The binder covered a patch of NAD-dependent protein deacylase made of a loop rich in aromatic residues, with backbone groups available for hydrogen bonding, and a neighboring hydrophobic surface bordered by charged helices. All structures and binding effects described here were computed, and none were measured.

Target sequence: MDLSQARAALKAARRVAVLTGAGISAESGIPTFRDAQTGHWARFRPEDLASPDAYRRDPDLVWEWYAGRYRDVLAAQPNRGHELLAELERRKGPGFFLATQNVDGLHARAGSGSAGGELVELHGNLLQARDELTGEVFPLAAPDELTLPPLSPNGQRMRPHIVWFGEYLPVDALDAAQRAFAGAEVALVIGTSSVVYPAAGLAAETLRRGGAVIEINPEATDLTPDATFSLRESASRGLELLLEDD

Starting minibinder, 91 residues: RRKFRPDEHPFFVKDKDTGNIVYANIDEDGKARVQVLLPDDDDDDDDEVSDAIVERAVAIVSKHLGDAEIEVKEKKRKGRTILIDADIKLN

The predicted pose of the binder on its target:
């Protein structure tokens, strides 16, 4: 498959599944959790803070850290890659599915999940908290109104709505992603590493069912040998190339 | 108690023989959540958890971690996903 064939396949596809990782948000200037470990936070690794045990030992410290990450993502803007995926959803409608490993909320801010397609956030969302007892999920208040720890409407303490080390991925989100990739005529894998996330497994479902897998990544990945077509581009540039008219 | 290093978790392994996908997410104390994603088939409405699938998933995780000893604490099935709560014994 070449680029012209990849464009044609994507244009003709009625069912499109997308998996994005940190690479799509790199151009928005969001620090990775590791990159954010500066100043006061330099003595911690993310796994020292992003776990149930860390939260139990010092919930105020964990919330202080997540409040910083929350402010970081609010200060960022969706980039061209986020915008192009929202546009692709508008074109495909209910046949469009987007899963992201990112927790920055930038896909939703660009309009993903609002035009008939589905958006799932496999690791949760920095803009949300969940009631520690009931598991109900609520948006965080704006920074000037936010108190820590945030309380649910029932007065219960909330935790960050993030998948921590030692926790399951949300089962319903993962099941939805597996169904969407299995049924996809074209799957896009953008800015991920198959070693860290289920990208290779989801892509393998698409391939096994006769669909095409298109990778967009500036570097080769463990998925690259199995991908039907691989673009060695940034997320935004690769999406521009794929969505270009004939 | 030995902490797990960042390059040891989380991880994902495809079982070529079964088509199962094994995801493991392990905290600093060796508390593990393992999810086995079964291939899409019509048997996924069965609530029964296969001991063979669990043993194989644990073996895959153990091997990935350098033959780590793993104690299964709980297992259950939700749809095509088997959820395994386990402890990795640190030496």
């Amino acid at each position: 498959m070449d680029l012209s064939q990849a464009r044609a396949a994507l244009k003709a596809a009625r069912r499109v599944a997308v998996l994005t990782g940190a690479g799509i948000s790199a151009e928005s200037g969001i620090p990775t959790f590791r990159d954010a470990q500066t100043g006061h936070w330099a003595r911690f690794r993310p796994e020292d803070l992003a776990s149930p045990d860390a939260y139990r030992r010092d919930p105020d410290l964990v919330w202080e850290w997540y409040a910083g990450r929350y402010r970081d993502v609010l200060a960022a803007q969706p980039n061209r890659g986020h915008e192009l995926l929202a546009e692709l959803e508008r074109r495909k409608g209910p046949g469009f599915f987007l899963a992201t490993q990112n927790v920055d909320g930038l896909h939703a801010r660009a309009g993903s999940g609002s035009a008939g397609g589905e958006l799932v956030e496999l690791h949760g969302n920095l803009l949300q908290a969940r009631d520690e007892l009931t598991g109900e999920v609520f948006p965080l208040a704006a920074p000037d109104e936010l108190t820590l720890p945030p309380l649910s409407p029932n007065g219960q303490r909330m935790r960050p709505h993030i998948v921590w080390f030692g926790e399951y991925l949300p089962v319903d989100a993962l099941d939805a992603a597996q169904r969407a990739f299995a049924g996809a005529e074209v799957a896009l894998v953008i800015g991920t590493s198959s070693v860290v996330y289920p990208a290779a497994g989801l892509a393998a479902e698409t391939l096994r069912r006769g669909g095409a897998v298109i990778e967009i990544n500036p570097e080769a990945t463990d998925l690259t040998p199995d991908a039907t077509f691989s673009l060695r581009e940034s997320a935004s540039r690769g999406l521009e190339l794929l969505l270009e008219d004939d | 108690r030995r902490k797990f290093r960042p390059d040891e978790h989380p991880f994902f392994v495809k079982d070529k023989d079964t088509g199962n996908i094994v995801y493991a997410n392990i905290d600093e104390d060796g508390k593990a959540r393992v999810q086995v994603l079964l291939p899409d088939d019509d048997d996924d409405d069965d609530d029964e958890v296969s001991d063979a699938i669990v043993e194989r998933a644990v073996a895959i995780v153990s091997k990935h971690l350098g033959d780590a000893e793993i104690e299964v604490k709980e297992k259950k099935r939700k749809g095509r996903t088997i959820l395994i709560d386990a402890d990795i014994k640190l030496n």

Each step mutated the parent sequence, meaning the best design up to that point, and only improvements were carried forward.

## Step 1: Q35E+D85N

Predicted affinity after Q35E+D85N was reduced. Binder Glu35, on strand 3, kept the glutamine's contacts with target Tyr168 and Leu169, but position 85 on strand 5 lost its backbone hydrogen bond to Tyr168. Either that loss or the new charge beside hydrophobic residues could have been responsible.

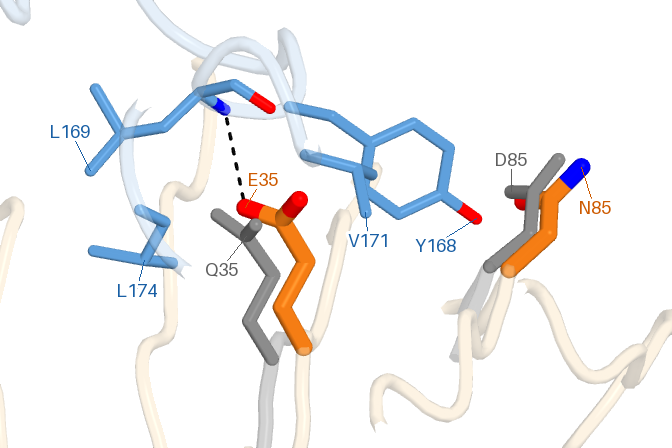
Q35E+D85N beside target Tyr168 and Leu169, with old side chains in gray, new ones in orange and target residues in blue. These views use one predicted model apiece and draw its polar contacts as dashes; a bond that most other predictions lack is treated as absent in the text.

## Step 2: L83V+I84F

The change was L83V+I84F, and the modelled hold on the target became looser. On binder strand 5, Leu83 had rested against target Tyr168 and Val171, whereas valine reached only Tyr168. Position 84 kept its backbone hydrogen bond. The shorter reach was a plausible cause, though the mutations were not tested separately.

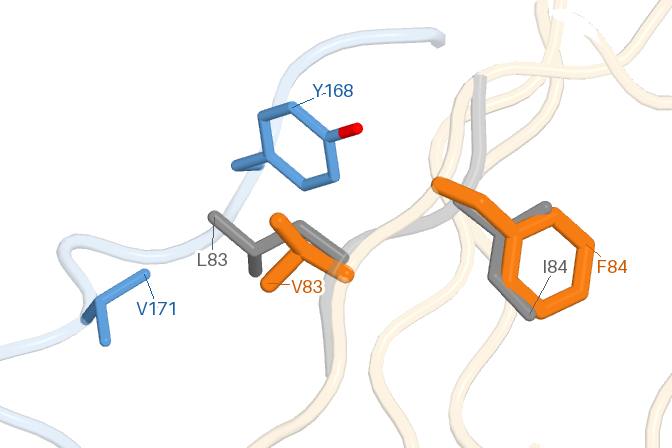
L83V+I84F with target Tyr168 and Val171.

## Step 3: L38F

Introducing L38F left predicted binding about steady. This binder loop position lost its backbone hydrogen bond to target Gln178, and the phenylalanine only grazed that residue, suggesting the bond was dispensable.

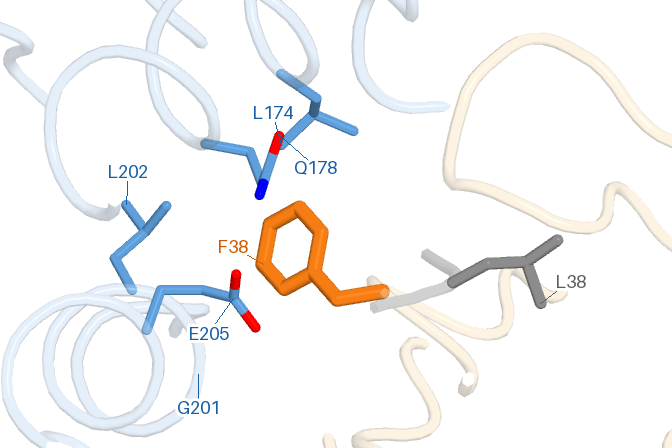
L38F near target Leu174, Gln178 and Glu205.

## Step 4: L37F

In the parent sequence, L37F seemed unfavorable to predicted binding. Both side chains lay against target Leu174 and Gln178 from binder strand 3. The contacts offered no clear explanation, although the ring may have been too bulky against this helix.

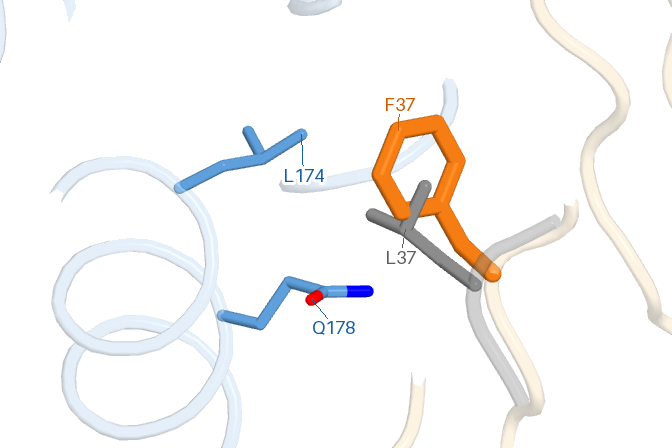
L37F against target Leu174 and Gln178.

## Step 5: I26A

Computed affinity after I26A improved, and the mutation joined the parent sequence. On binder strand 2, both residues only brushed target Phe165 and Gly166. Elsewhere, binder Glu28 and Lys31 gained salt bridges to target Arg45 and Asp53, respectively, although Glu28 also approached the like-charged target Glu47. The benefit was probably indirect, with the smaller side chain letting the nearby turn settle differently.

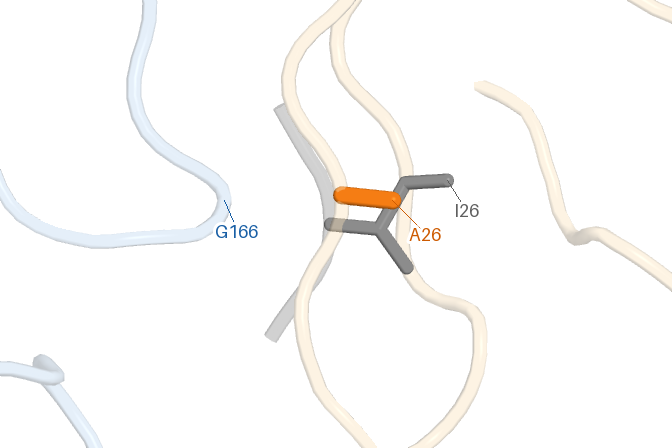
I26A beside target Gly166.

## Step 6: N25A

With N25A, the predicted hold became far looser. Binder Asn25, on strand 2, had hydrogen-bonded to the backbone of target Trp164 and Glu167 while leaning on Phe165. The mutant could not be placed reliably on the target. A methyl group cannot make those bonds, so an anchor had probably been removed.

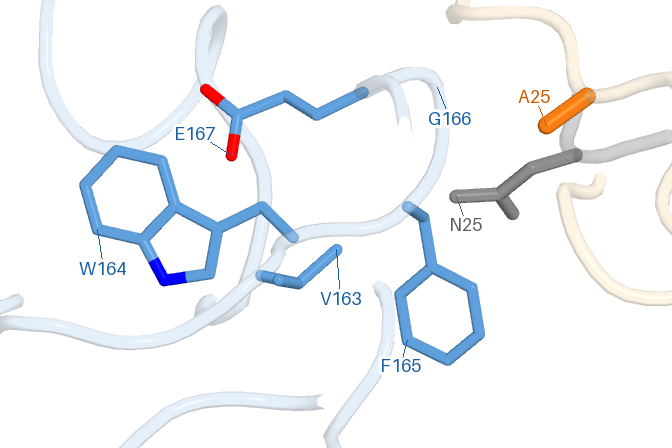
N25A with the target loop from Val163 to Glu167.

## Step 7: N25S

When N25S went in, modelled binding stayed roughly level. Binder Ser25 replaced the asparagine's contacts with a hydrogen bond to the backbone of target Gly166. Set beside alanine, this suggested that the position needed a small polar group able to engage the loop's main chain.

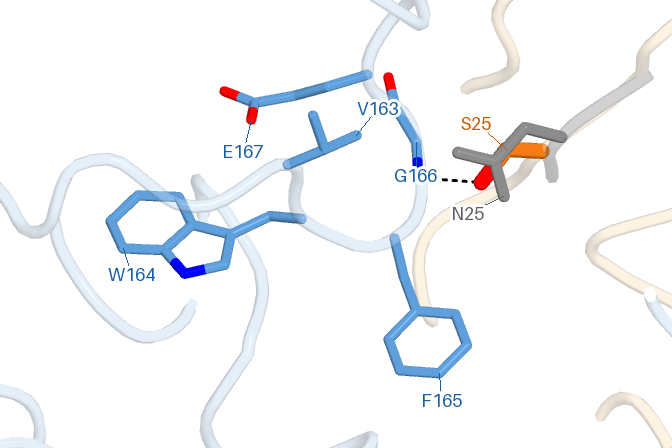
N25S beside target Trp164, Gly166 and Glu167.

## Step 8: K31R+L37V

K31R+L37V appeared largely inconsequential for predicted binding. On binder strand 3, Arg31 kept the salt bridge to target Asp53 and stayed near the like-charged Arg56. Binder Val37 still met target Leu174 and Gln178, so both swaps preserved the existing chemistry.

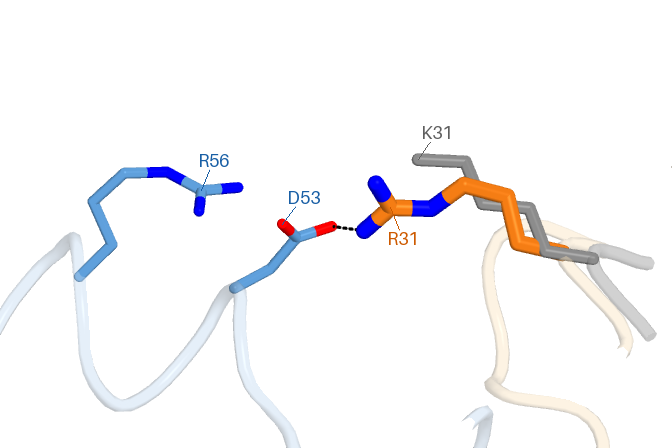
K31R with target Asp53 and Arg56.

## Step 9: V34A

Expected affinity after V34A was greatly reduced. Binder position 34, on strand 3, had only marginal contact with target Tyr168 before and after, so the interface did not explain the drop. Valine favors strands and may have supported the binder's own fold.

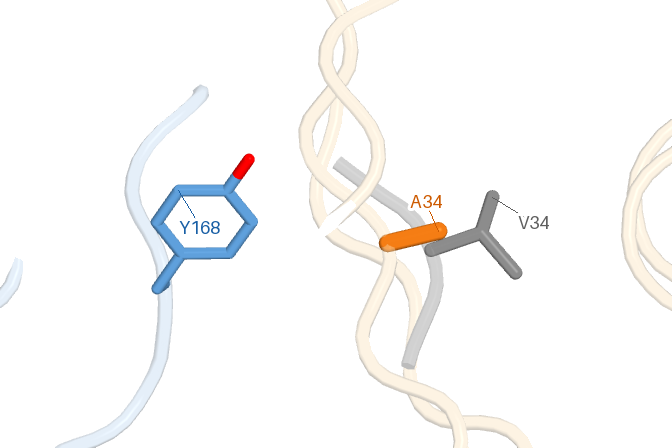
V34A near target Tyr168.

## Step 10: E8D+L83M

The change was E8D+L83M, and the computed hold was neither clearly tighter nor looser. Binder loop residue Glu8 had only skimmed target Val196, and aspartate found no consistent partner. Binder Met83 retained contact with target Tyr168 and Val171, fitting the idea that this position needed enough length to span both.

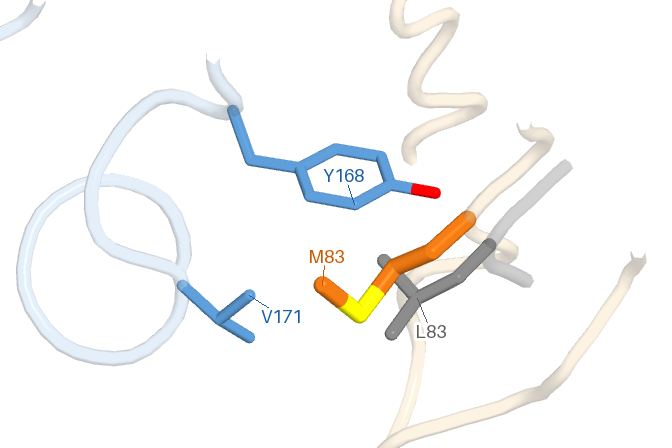
L83M against target Tyr168 and Val171.

## Step 11: D27F

Introducing D27F gave much looser predicted binding. Binder Asp27, on strand 2, had touched target Phe165 and sat near the like-charged Asp53. An aromatic ring might have looked a good exchange, but no dependable bound arrangement emerged. Perhaps the ring did not fit, or the adjoining turn needed aspartate.

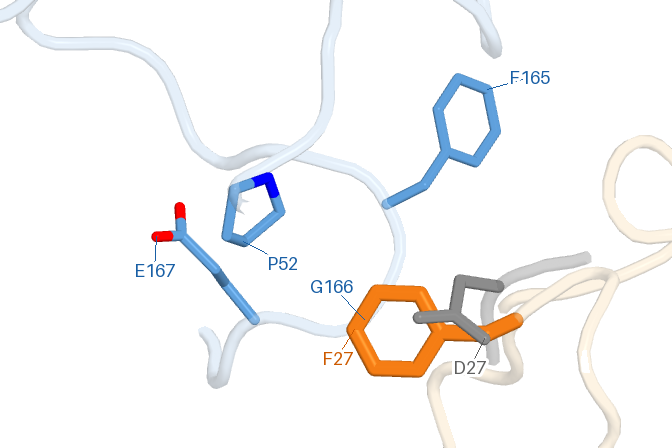
D27F near target Pro52 and Phe165.

## Step 12: P10T+A32K

Placed in the parent sequence, P10T+A32K looked unfavorable to modelled binding. On binder strand 1, Pro10 had grazed target Val196, and threonine added only a faint contact with Phe165. Position 32, on strand 3, had no lasting target contact in either form. The contacts left the decline unexplained.

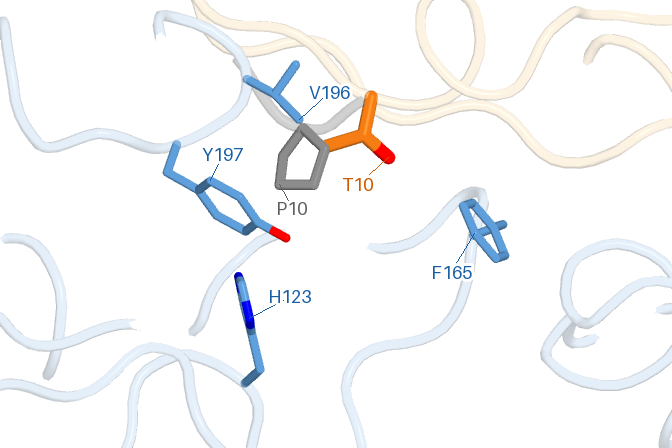
P10T with target His123, Phe165, Val196 and Tyr197.

## Step 13: F12V

Predicted affinity after F12V fell. Binder Phe12, on strand 1, had nestled against target Leu169, Tyr197 and Pro198. Valine kept only Tyr197 of these, and a new main-chain hydrogen bond with target Val196 apparently could not repay the lost hydrophobic coverage.

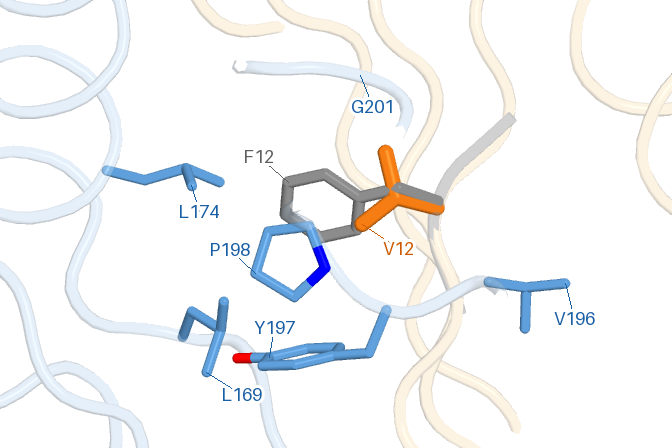
F12V among target Leu169, Val196, Tyr197 and Pro198.

## Step 14: N25K

With N25K, the modelled hold was far looser. As with alanine, the binder had no reliable placement. Lysine can donate hydrogen bonds, but it was probably too long to fit where binder Asn25 had met the backbone of target Trp164 and Glu167.

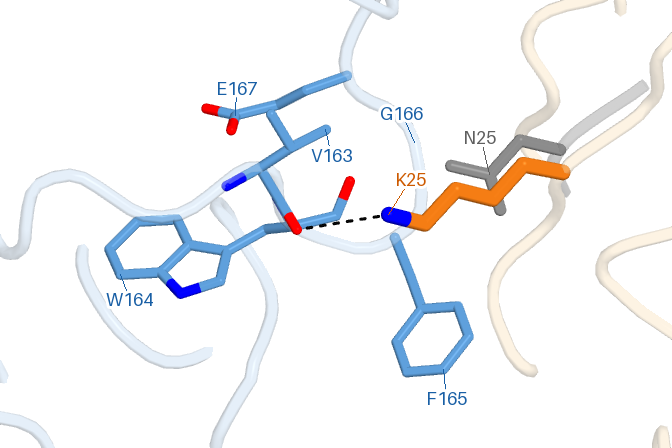
N25K with the target loop from Val163 to Glu167.

## Step 15: R33K

Introducing R33K gave tighter predicted binding, and the mutation was kept. Binder Arg33, on strand 3, had lain along target Gly166, Glu167 and Tyr168. Lysine stayed against the latter two and hydrogen-bonded to the Gly166 backbone. Its compact amine may have suited that spot better than arginine's broad guanidinium group.

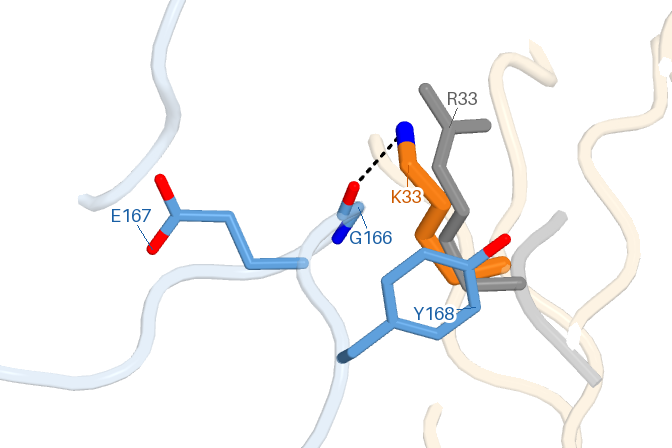
R33K along target Gly166, Glu167 and Tyr168.

## Step 16: K14L

K14L seemed favorable to computed binding and entered the parent sequence. On binder strand 1, lysine had touched target Ala204, while leucine covered Gly201 as well. Binder Phe12 also gained contact with target Gly201 and Leu202. Glycine and alanine leave a shallow, nonpolar stretch of helix, which likely suited leucine better than a charged residue.

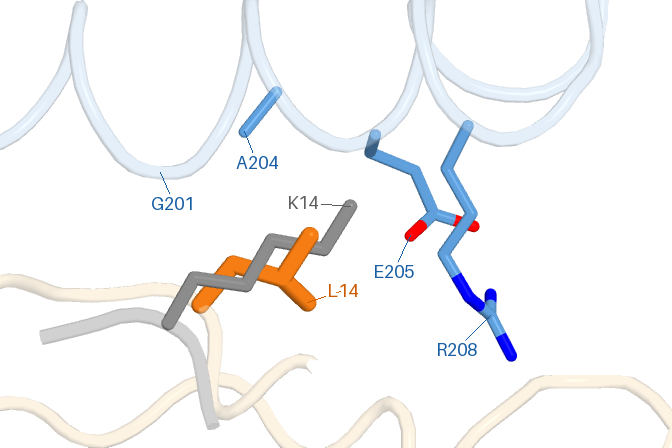
K14L near target Gly201, Ala204 and Arg208, with the old binder laid onto the new pose.

## Step 17: P10E+F12M

The change was P10E+F12M, the predicted hold became tighter, and both were kept. On binder strand 1, position 10 traded proline's contact with target Tyr197 for a hydrogen bond to His123. Binder Met12 gave up target Leu169 and Tyr197 but still reached Leu174, Pro198, Gly201 and Leu202. The new polar bond, methionine's flexibility or both could have helped.

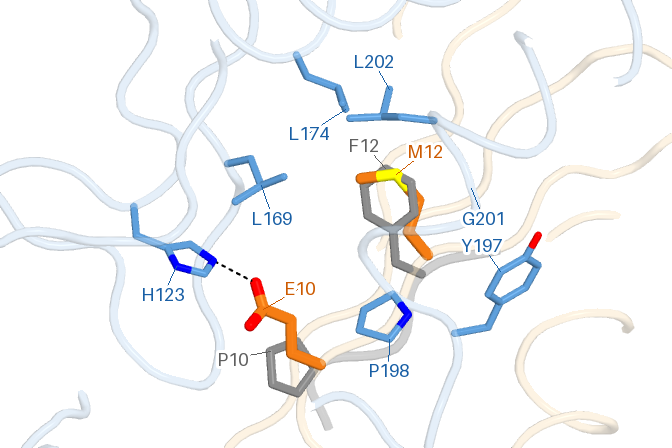
P10E+F12M among target His123, Leu174, Tyr197, Pro198 and Leu202.

## The resulting design

The best design carried P10E+F12M+K14L+I26A+R33K. It was predicted to bind far better than the start, with a confidently modelled interface.

Final sequence: RRKFRPDEHEFMVLDKDTGNIVYANADEDGKAKVQVLLPDDDDDDDDEVSDAIVERAVAIVSKHLGDAEIEVKEKKRKGRTILIDADIKLN

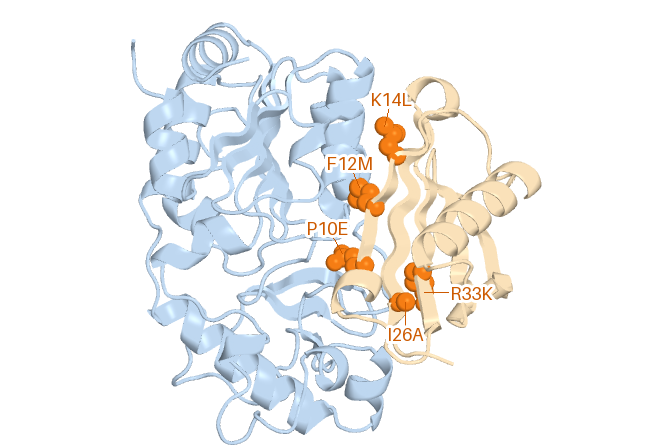
The final complex, with the target in pale blue, the binder in pale orange and side chains that differ from the start as orange spheres.

## What this target wanted

The predictions favored hydrogen bonds to the target backbone from Trp164 to Leu169. Binder position 25 needed a compact polar residue, asparagine or serine, while lysine did better than arginine at 33, and Gln35 bonded to the far end of that stretch.

They also favored nonpolar side chains of suitable reach around that loop. That meant leucine at binder position 14, methionine or phenylalanine at 12 over target Pro198, leucine or valine at 37, and leucine or methionine at 83 across target Tyr168 and Val171. Met12, Val37 and Met83 were seen only in paired mutations, as was Glu10 with its bond to target His123. Among binder positions with little target contact, alanine was preferred at 26 and valine at 34.

The clearest things to avoid in the binder were alanine or lysine at 25, phenylalanine at 27 and alanine at 34, followed by valine at 12 and an aromatic ring at 37.